Student: The target is a fructosamine kinase from Dermacoccaceae: MPTSGSTSTDTELLARYAVPELLELGAGAAVRATGSGVRSYLADGRGVAWHVPDTLSGRAAIDAELSAQRVTGSLARRAGSTDPAVVWPRWIQCEVTAKLLGLPVLSWLGWPGLIVPGDLARQVRVAFVPVRDVLVCCGLRAQH

The starting design is an 81-residue minibinder: MFGFLDYDKLSFSQRYALGVLKKHLLKNEGRKFYQQRQKIEIFLDALDEVKERVKDPEKIKKIIEAFKKVYDHIFGGDDNN

Structure prediction before any mutation:
Amino acid sequence: MPTSGSTSTDTELLARYAVPELLELGAGAAVRATGSGVRSYLADGRGVAWHVPDTLSGRAAIDAELSAQRVTGSLARRAGSTDPAVVWPRWIQCEVTAKLLGLPVLSWLGWPGLIVPGDLARQVRVAFVPVRDVLVCCGLRAQH
Amino acid sequence: MFGFLDYDKLSFSQRYALGVLKKHLLKNEGRKFYQQRQKIEIFLDALDEVKERVKDPEKIKKIIEAFKKVYDHIFGGDDNN
């Protein structure tokens, strides 16, 4: 626990806010119109918006995938698995980490297994939230 | 050809890889993408084809650098994914 104030850790903040009740899933156009800057879109044209408090939105990101979606050959080769339950959590964590840390696109292509390297993984905190047929990764960039 | 790149400064393997990438981008011309992963998969497919001929990890690193420039040029202003 913090000893000098009433601020919550990122783990505590994710436990509070990375919940299905704050994750709006709907048509992509409706999600785009919500005004939330913390959004992600799905291959089927739906989107997800994370209605995180404004105080967190500047260091928050999400990414999402259809949880049972088949894994493409190129992703399976990089992950070393065709299992959606293995690949999609890894993929959306890579994407969230890259969004939060400002990493150039494609920079995670060289990460073995599509696993975020430890030094980068420690700079973010993530939680995985299933919402109907969608798996969402919610992330906060560590304050430094 | 990607006119925003200085081909005189590209290695032979980078030029080869960009030719492969062009083929994959043309196969997807006109396609709507709802999410960034779909755009990235075009580049992953191209890289897999390149890796059939190019095995040197240092050459692959340089090819990925060239691919990043193309991605940023084509998709860098897109914020709907």

Where do they meet?

Tutor: The binder's second helix lies across a hydrophobic patch that includes target Trp88, Trp91, Val105, Leu106 and Leu109. Around it are the target's acidic Glu65 and Glu95 and basic Arg77 and Arg78. The binder's preceding loop and third helix also touch the target. Structures and outcomes alike are computed rather than measured, with each effect judged by comparing predicted interfaces.

Student: With the starting design as the baseline, what does mutating binder glutamate 41 to glutamine do?

Tutor: It is predicted to impair binding greatly. Glu41, on the second helix, rests against target Thr72 and hydrogen bonds to it. Glutamine keeps the shape but removes the charge. The variant cannot be placed reliably, so its contacts are unknown.

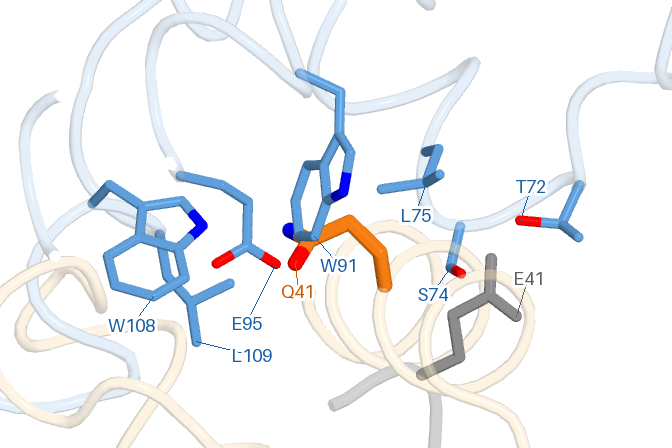
Glutamate 41 to glutamine, overlaid on the baseline pose, with the old side chain gray, the new one orange, and target residues including Thr72 and Ser74 blue. Only one of the repeated predictions is pictured each time, with dashes for its possible hydrogen bonds; only those that persist from model to model count as bonds in the text.

Student: What about arginine 37 to leucine?

Tutor: Predicted binding is far weaker. Arg37, on the same helix, lies against target Trp88 and Trp91, forms a salt bridge with Glu65 and hydrogen bonds to Gln69. Leucine can make neither polar interaction, a plausible cause, though no dependable pose emerges.

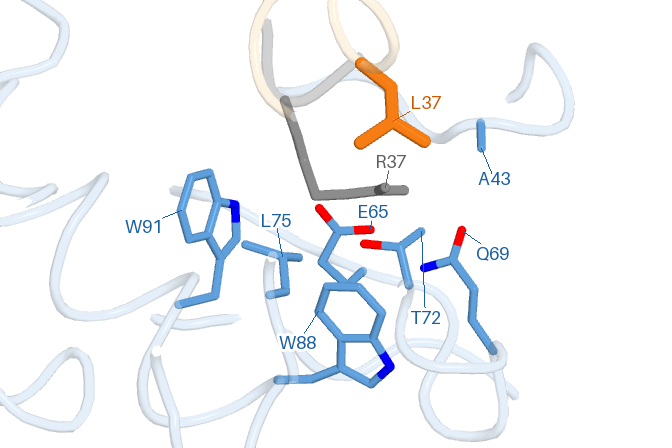
Arginine 37 to leucine, overlaid near target Glu65, Gln69, Trp88 and Trp91.

Student: And glutamine 35 to valine, in the loop?

Tutor: This too is predicted to impair binding severely. Gln35 hydrogen bonds to target Glu65 and to the backbone of Tyr41 and Ala43. Valine's placement is uncertain, but its side chain cannot hydrogen bond, so the loop may lose an anchor.

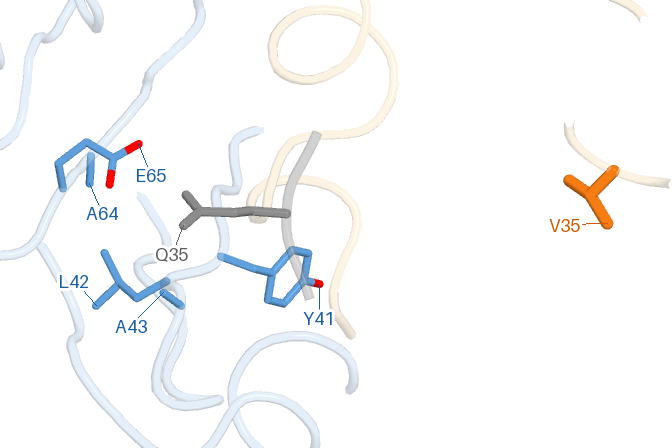
Glutamine 35 to valine, overlaid near target Tyr41, Ala43 and Glu65.

Student: Suppose arginine 37 to tryptophan comes with leucine 44 to glutamate.

Tutor: The pair gives much weaker predicted binding, with no trustworthy pose. Tryptophan cannot form the salt bridge to target Glu65, while glutamate puts a charge where Leu44, further along the helix, meets target Arg78 and Leu109. Either could be responsible.

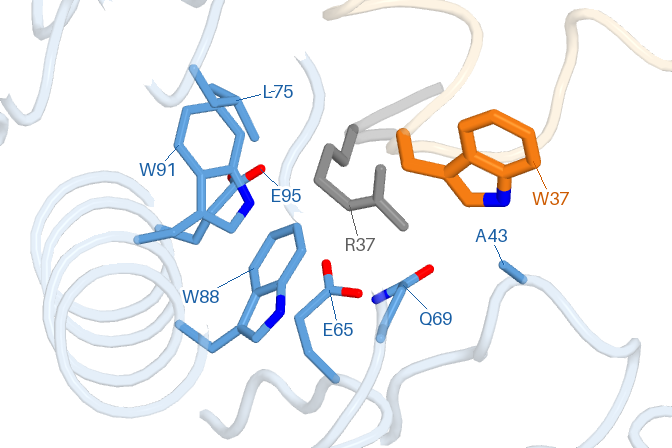
Arginine 37 to tryptophan, overlaid near target Glu65, Trp88 and Trp91.

Student: How does arginine 37 to phenylalanine fare alone?

Tutor: Predicted binding is again far weaker, and the complex is unresolved. A ring might suit the target's tryptophans, but apparently cannot stand in for arginine's bonds to Glu65 and Gln69.

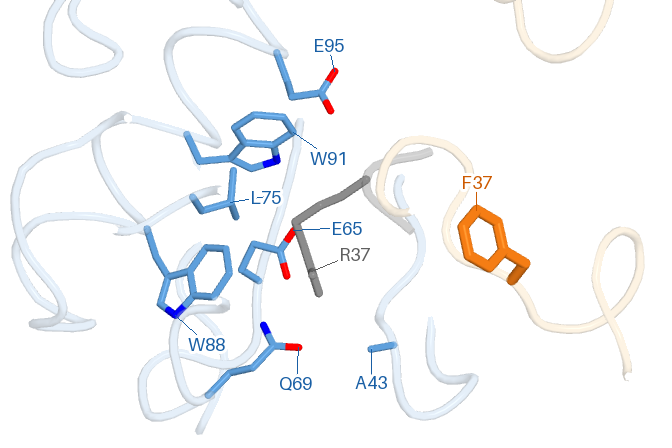
Arginine 37 to phenylalanine, overlaid near target Gln69, Trp88 and Trp91.

Student: And arginine 37 to alanine?

Tutor: Alanine is predicted to impair binding sharply, leaving no reliable pose. It removes both the charged tip and most of the chain that lies against the tryptophans. Something so small is unlikely to clash, which suggests that arginine's own contribution matters.

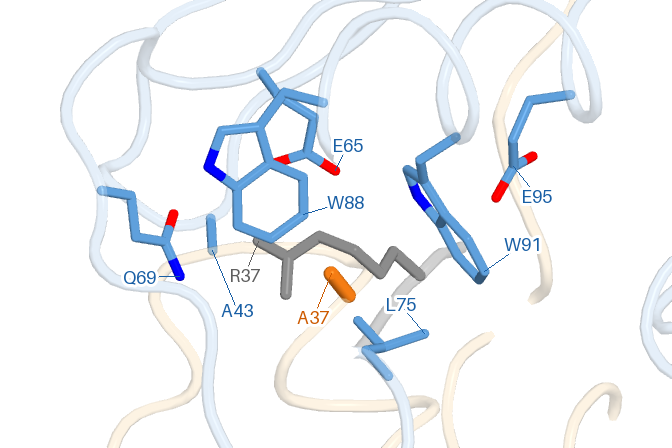
Arginine 37 to alanine, with target Glu65, Gln69, Trp88 and Trp91.

Student: What follows from leucine 44 to glutamate with aspartate 48 to threonine?

Tutor: Predicted binding becomes much weaker. Asp48, also on the second helix, forms salt bridges with target Arg77 and Arg78, which threonine cannot do. The new acid at 44 apparently fails to compensate and may spoil the packing against target Leu109. The pose is uncertain, and the two effects cannot be separated.

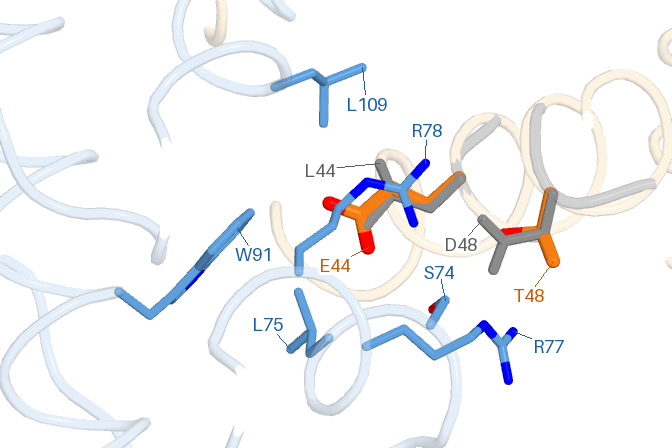
Leucine 44 to glutamate and aspartate 48 to threonine, overlaid near target Arg77, Arg78 and Leu109.

Student: On the third helix, what about isoleucine 64 to leucine with tyrosine 71 to leucine?

Tutor: Together they are predicted to impair binding heavily. Ile64 has no consistent target contact, whereas Tyr71 leans on target Val105. Losing the ring or disturbing the binder's own packing could matter, but there is no credible pose to consult.

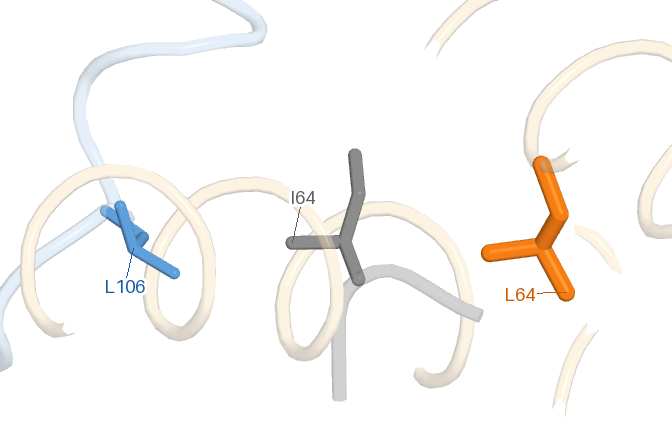
Isoleucine 64 to leucine, overlaid near target Leu106.

Student: And tyrosine 71 to isoleucine by itself?

Tutor: Predicted binding is far weaker, so the starting design remains the baseline. The new contacts are unknown, but hydrophobicity alone seems insufficient. A shorter, branched side chain may not reach target Val105 as the ring does.

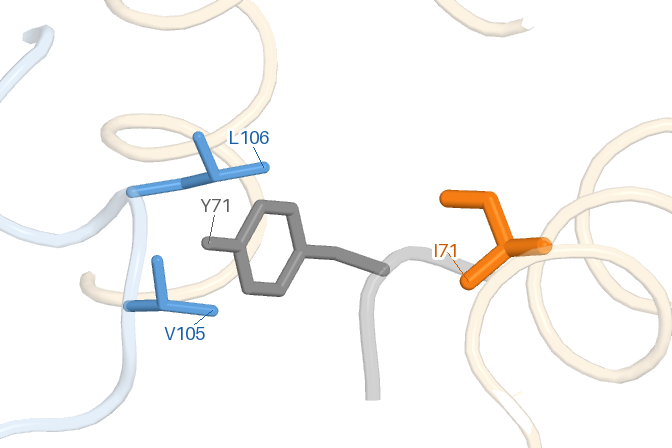
Tyrosine 71 to isoleucine, overlaid near target Val105 and Leu106.

Student: What does glutamine 36 to arginine do?

Tutor: It is predicted to improve binding, and this variant becomes the baseline. Gln36, at the start of the second helix, hydrogen bonds to target Glu95. Arginine turns that contact into a salt bridge, and the complementary charge probably explains the gain.

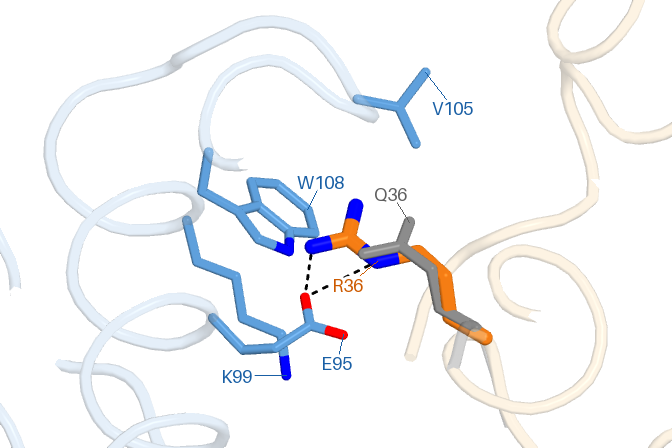
Glutamine 36 to arginine, with target Glu95, Lys99 and Trp108.

Student: With Arg36 carried forward, what about arginine 37 to leucine plus glycine 77 to asparagine?

Tutor: Predicted binding is much weaker. Leu37 still nestles against target Leu75, Trp88 and Trp91, but the bonds to Glu65 and Gln69 disappear. Binder Ile40 also loses target Val105. Position 77, in the binder's tail, has no lasting contact with either residue there, so the missing polar bonds are the likelier cause.

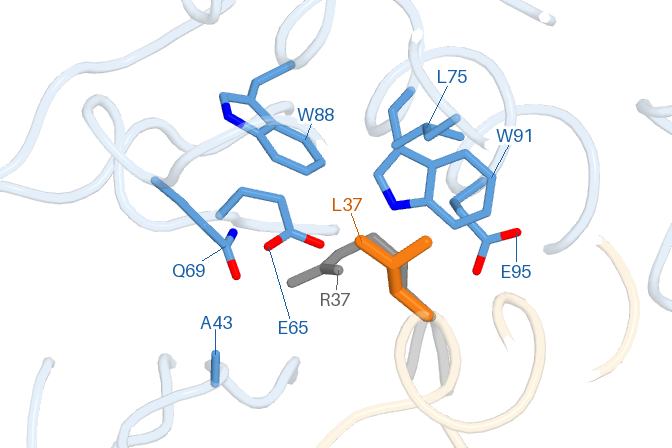
Arginine 37 to leucine, with target Glu65, Leu75, Trp88 and Trp91.

Student: And arginine 37 to methionine with leucine 44 to glutamine?

Tutor: This step is predicted to impair binding greatly, and no clear pose results. Methionine is long and flexible but lacks arginine's charge, while glutamine adds polarity where Leu44 meets target Leu75, Arg78 and Leu109. Both may contribute.

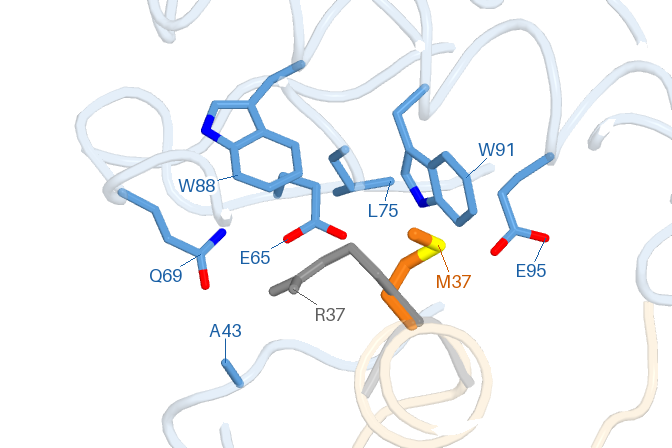
Arginine 37 to methionine, overlaid near target Glu65, Gln69 and Trp91.

Student: How does glutamate 41 to glutamine behave on this baseline?

Tutor: Predicted binding is weaker. Gln41 keeps the hydrogen bond to target Thr72 and adds one to Ser74, but its packing against Thr72 goes, as does that of binder Arg37 against target Leu75. Since glutamine falls short on both baselines, glutamate's charge or precise fit seems to matter beyond hydrogen bonding.

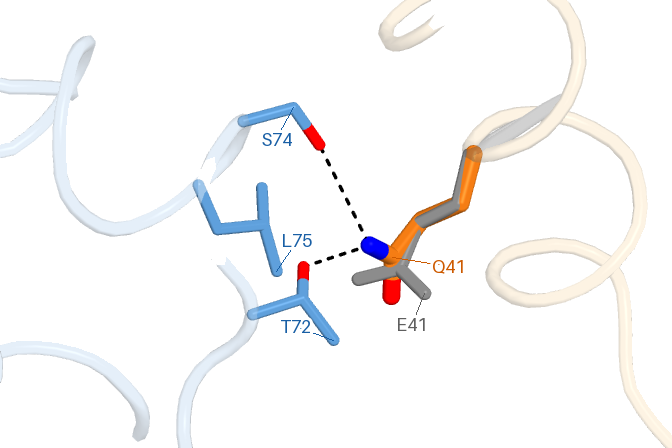
Glutamate 41 to glutamine, with target Thr72, Ser74 and Leu75.

Student: What about tyrosine 34 to glycine with asparagine 81 to isoleucine?

Tutor: The combination is predicted to impair binding. Loop residue Tyr34 sits against target Ala43 and Gly45, whereas glycine only grazes Tyr41. At the binder's end, Ile81 settles against target Arg39 and Tyr41, which asparagine merely brushes. Lost ring packing or a looser loop may outweigh that gain, though neither mutation is isolated.

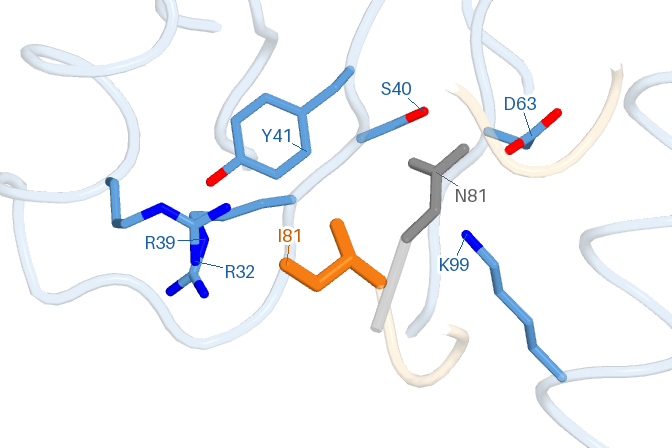
Asparagine 81 to isoleucine, with target Arg39 and Tyr41.

Student: And glycine 77 to asparagine alone?

Tutor: Predicted binding is essentially unchanged, and the baseline stays. Neither residue holds a target contact, and a new one between binder Leu44 and target Ser74 brings no evident benefit. This points to Leu37 as the cause of the large loss when the two mutations come together.

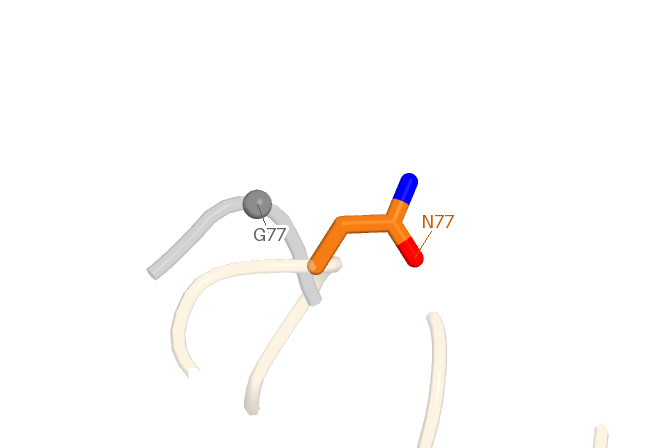
Glycine 77 to asparagine, with no target residue near enough to show.

Student: What happens with glutamine 35 to leucine and tyrosine 71 to phenylalanine?

Tutor: Predicted binding is weaker. Leu35 lies against target Tyr41, Leu42 and Ala43 but lacks glutamine's hydrogen bonds, and binder Tyr34 loses target Gly45. Phe71 preserves the contact with target Val105, so suspicion falls on position 35, without proof.

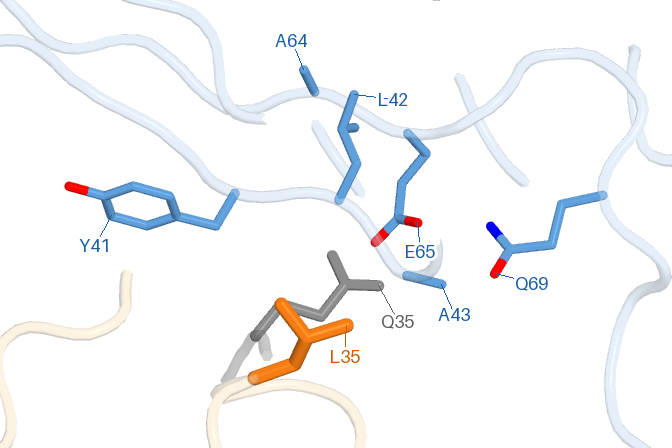
Glutamine 35 to leucine, with target Tyr41, Leu42, Ala43 and Glu65.

Student: And glutamine 35 to asparagine with asparagine 81 to glutamine?

Tutor: These are predicted to improve binding, and both join the baseline. Asn35 keeps the hydrogen bond to the backbone of target Tyr41 but gives up those to Ala43 and Glu65. Gln81 only skims target Arg39 and Tyr41. Elsewhere, binder Lys68 gains contacts with target Val105 and Ser107. The binder may settle differently, but the local contacts do not explain the gain, and neither mutation can take sole credit.

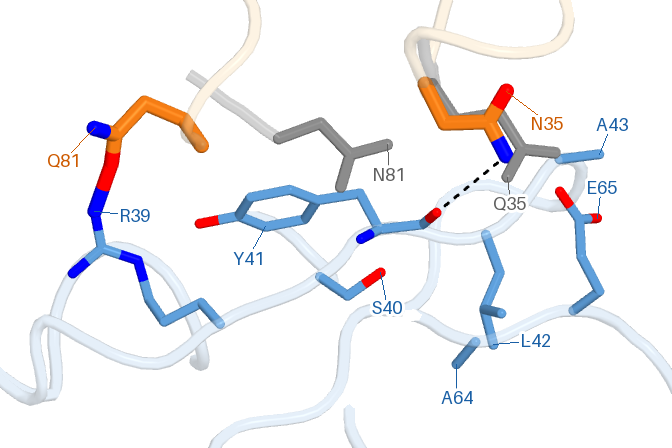
Glutamine 35 to asparagine and asparagine 81 to glutamine, with target Arg39, Tyr41, Ala43 and Glu65.

Student: Which design is best overall?

Tutor: This last one, carrying Asn35, Arg36 and Gln81, has far stronger predicted binding than the start and a confidently modelled interface. Its sequence is: MFGFLDYDKLSFSQRYALGVLKKHLLKNEGRKFYNRRQKIEIFLDALDEVKERVKDPEKIKKIIEAFKKVYDHIFGGDDNQ

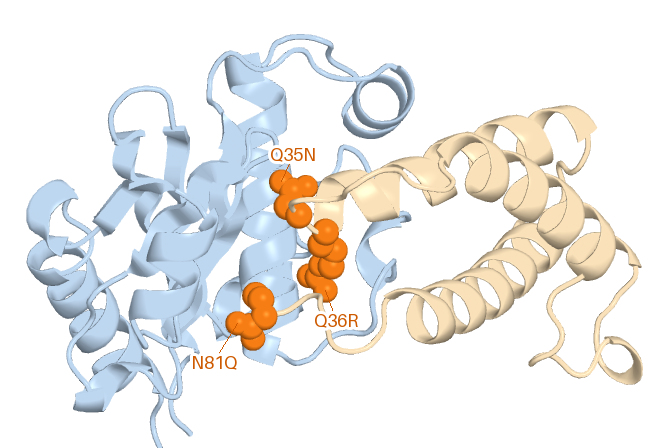
The final complex, with the target pale blue, the binder pale orange, and side chains that differ from the start as orange spheres.

Student: So what does this target want from a binder?

Tutor: The predictions favor a helix that combines hydrophobic packing with matched charges. The clearest preference is for Arg37, which lies against the target's tryptophans while bonding to Glu65 and Gln69. Beside it, Arg36 pairs with target Glu95, and position 41 prefers glutamate to glutamine.

Binder Ile40 and Leu44 cover the hydrophobic patch, Asp48 meets the target's arginines, and Tyr34 adds loop packing, although none of these is mutated alone. Position 35 seems to suit an amide that bonds to the target backbone at Tyr41. On the third helix, Lys68 and an aromatic ring at 71 cover the area around target Val105.

The predictions argue against uncharged replacements for Arg37, aliphatic side chains at 35 or 71 and, more tentatively, polar residues at 44 or glycine at 34.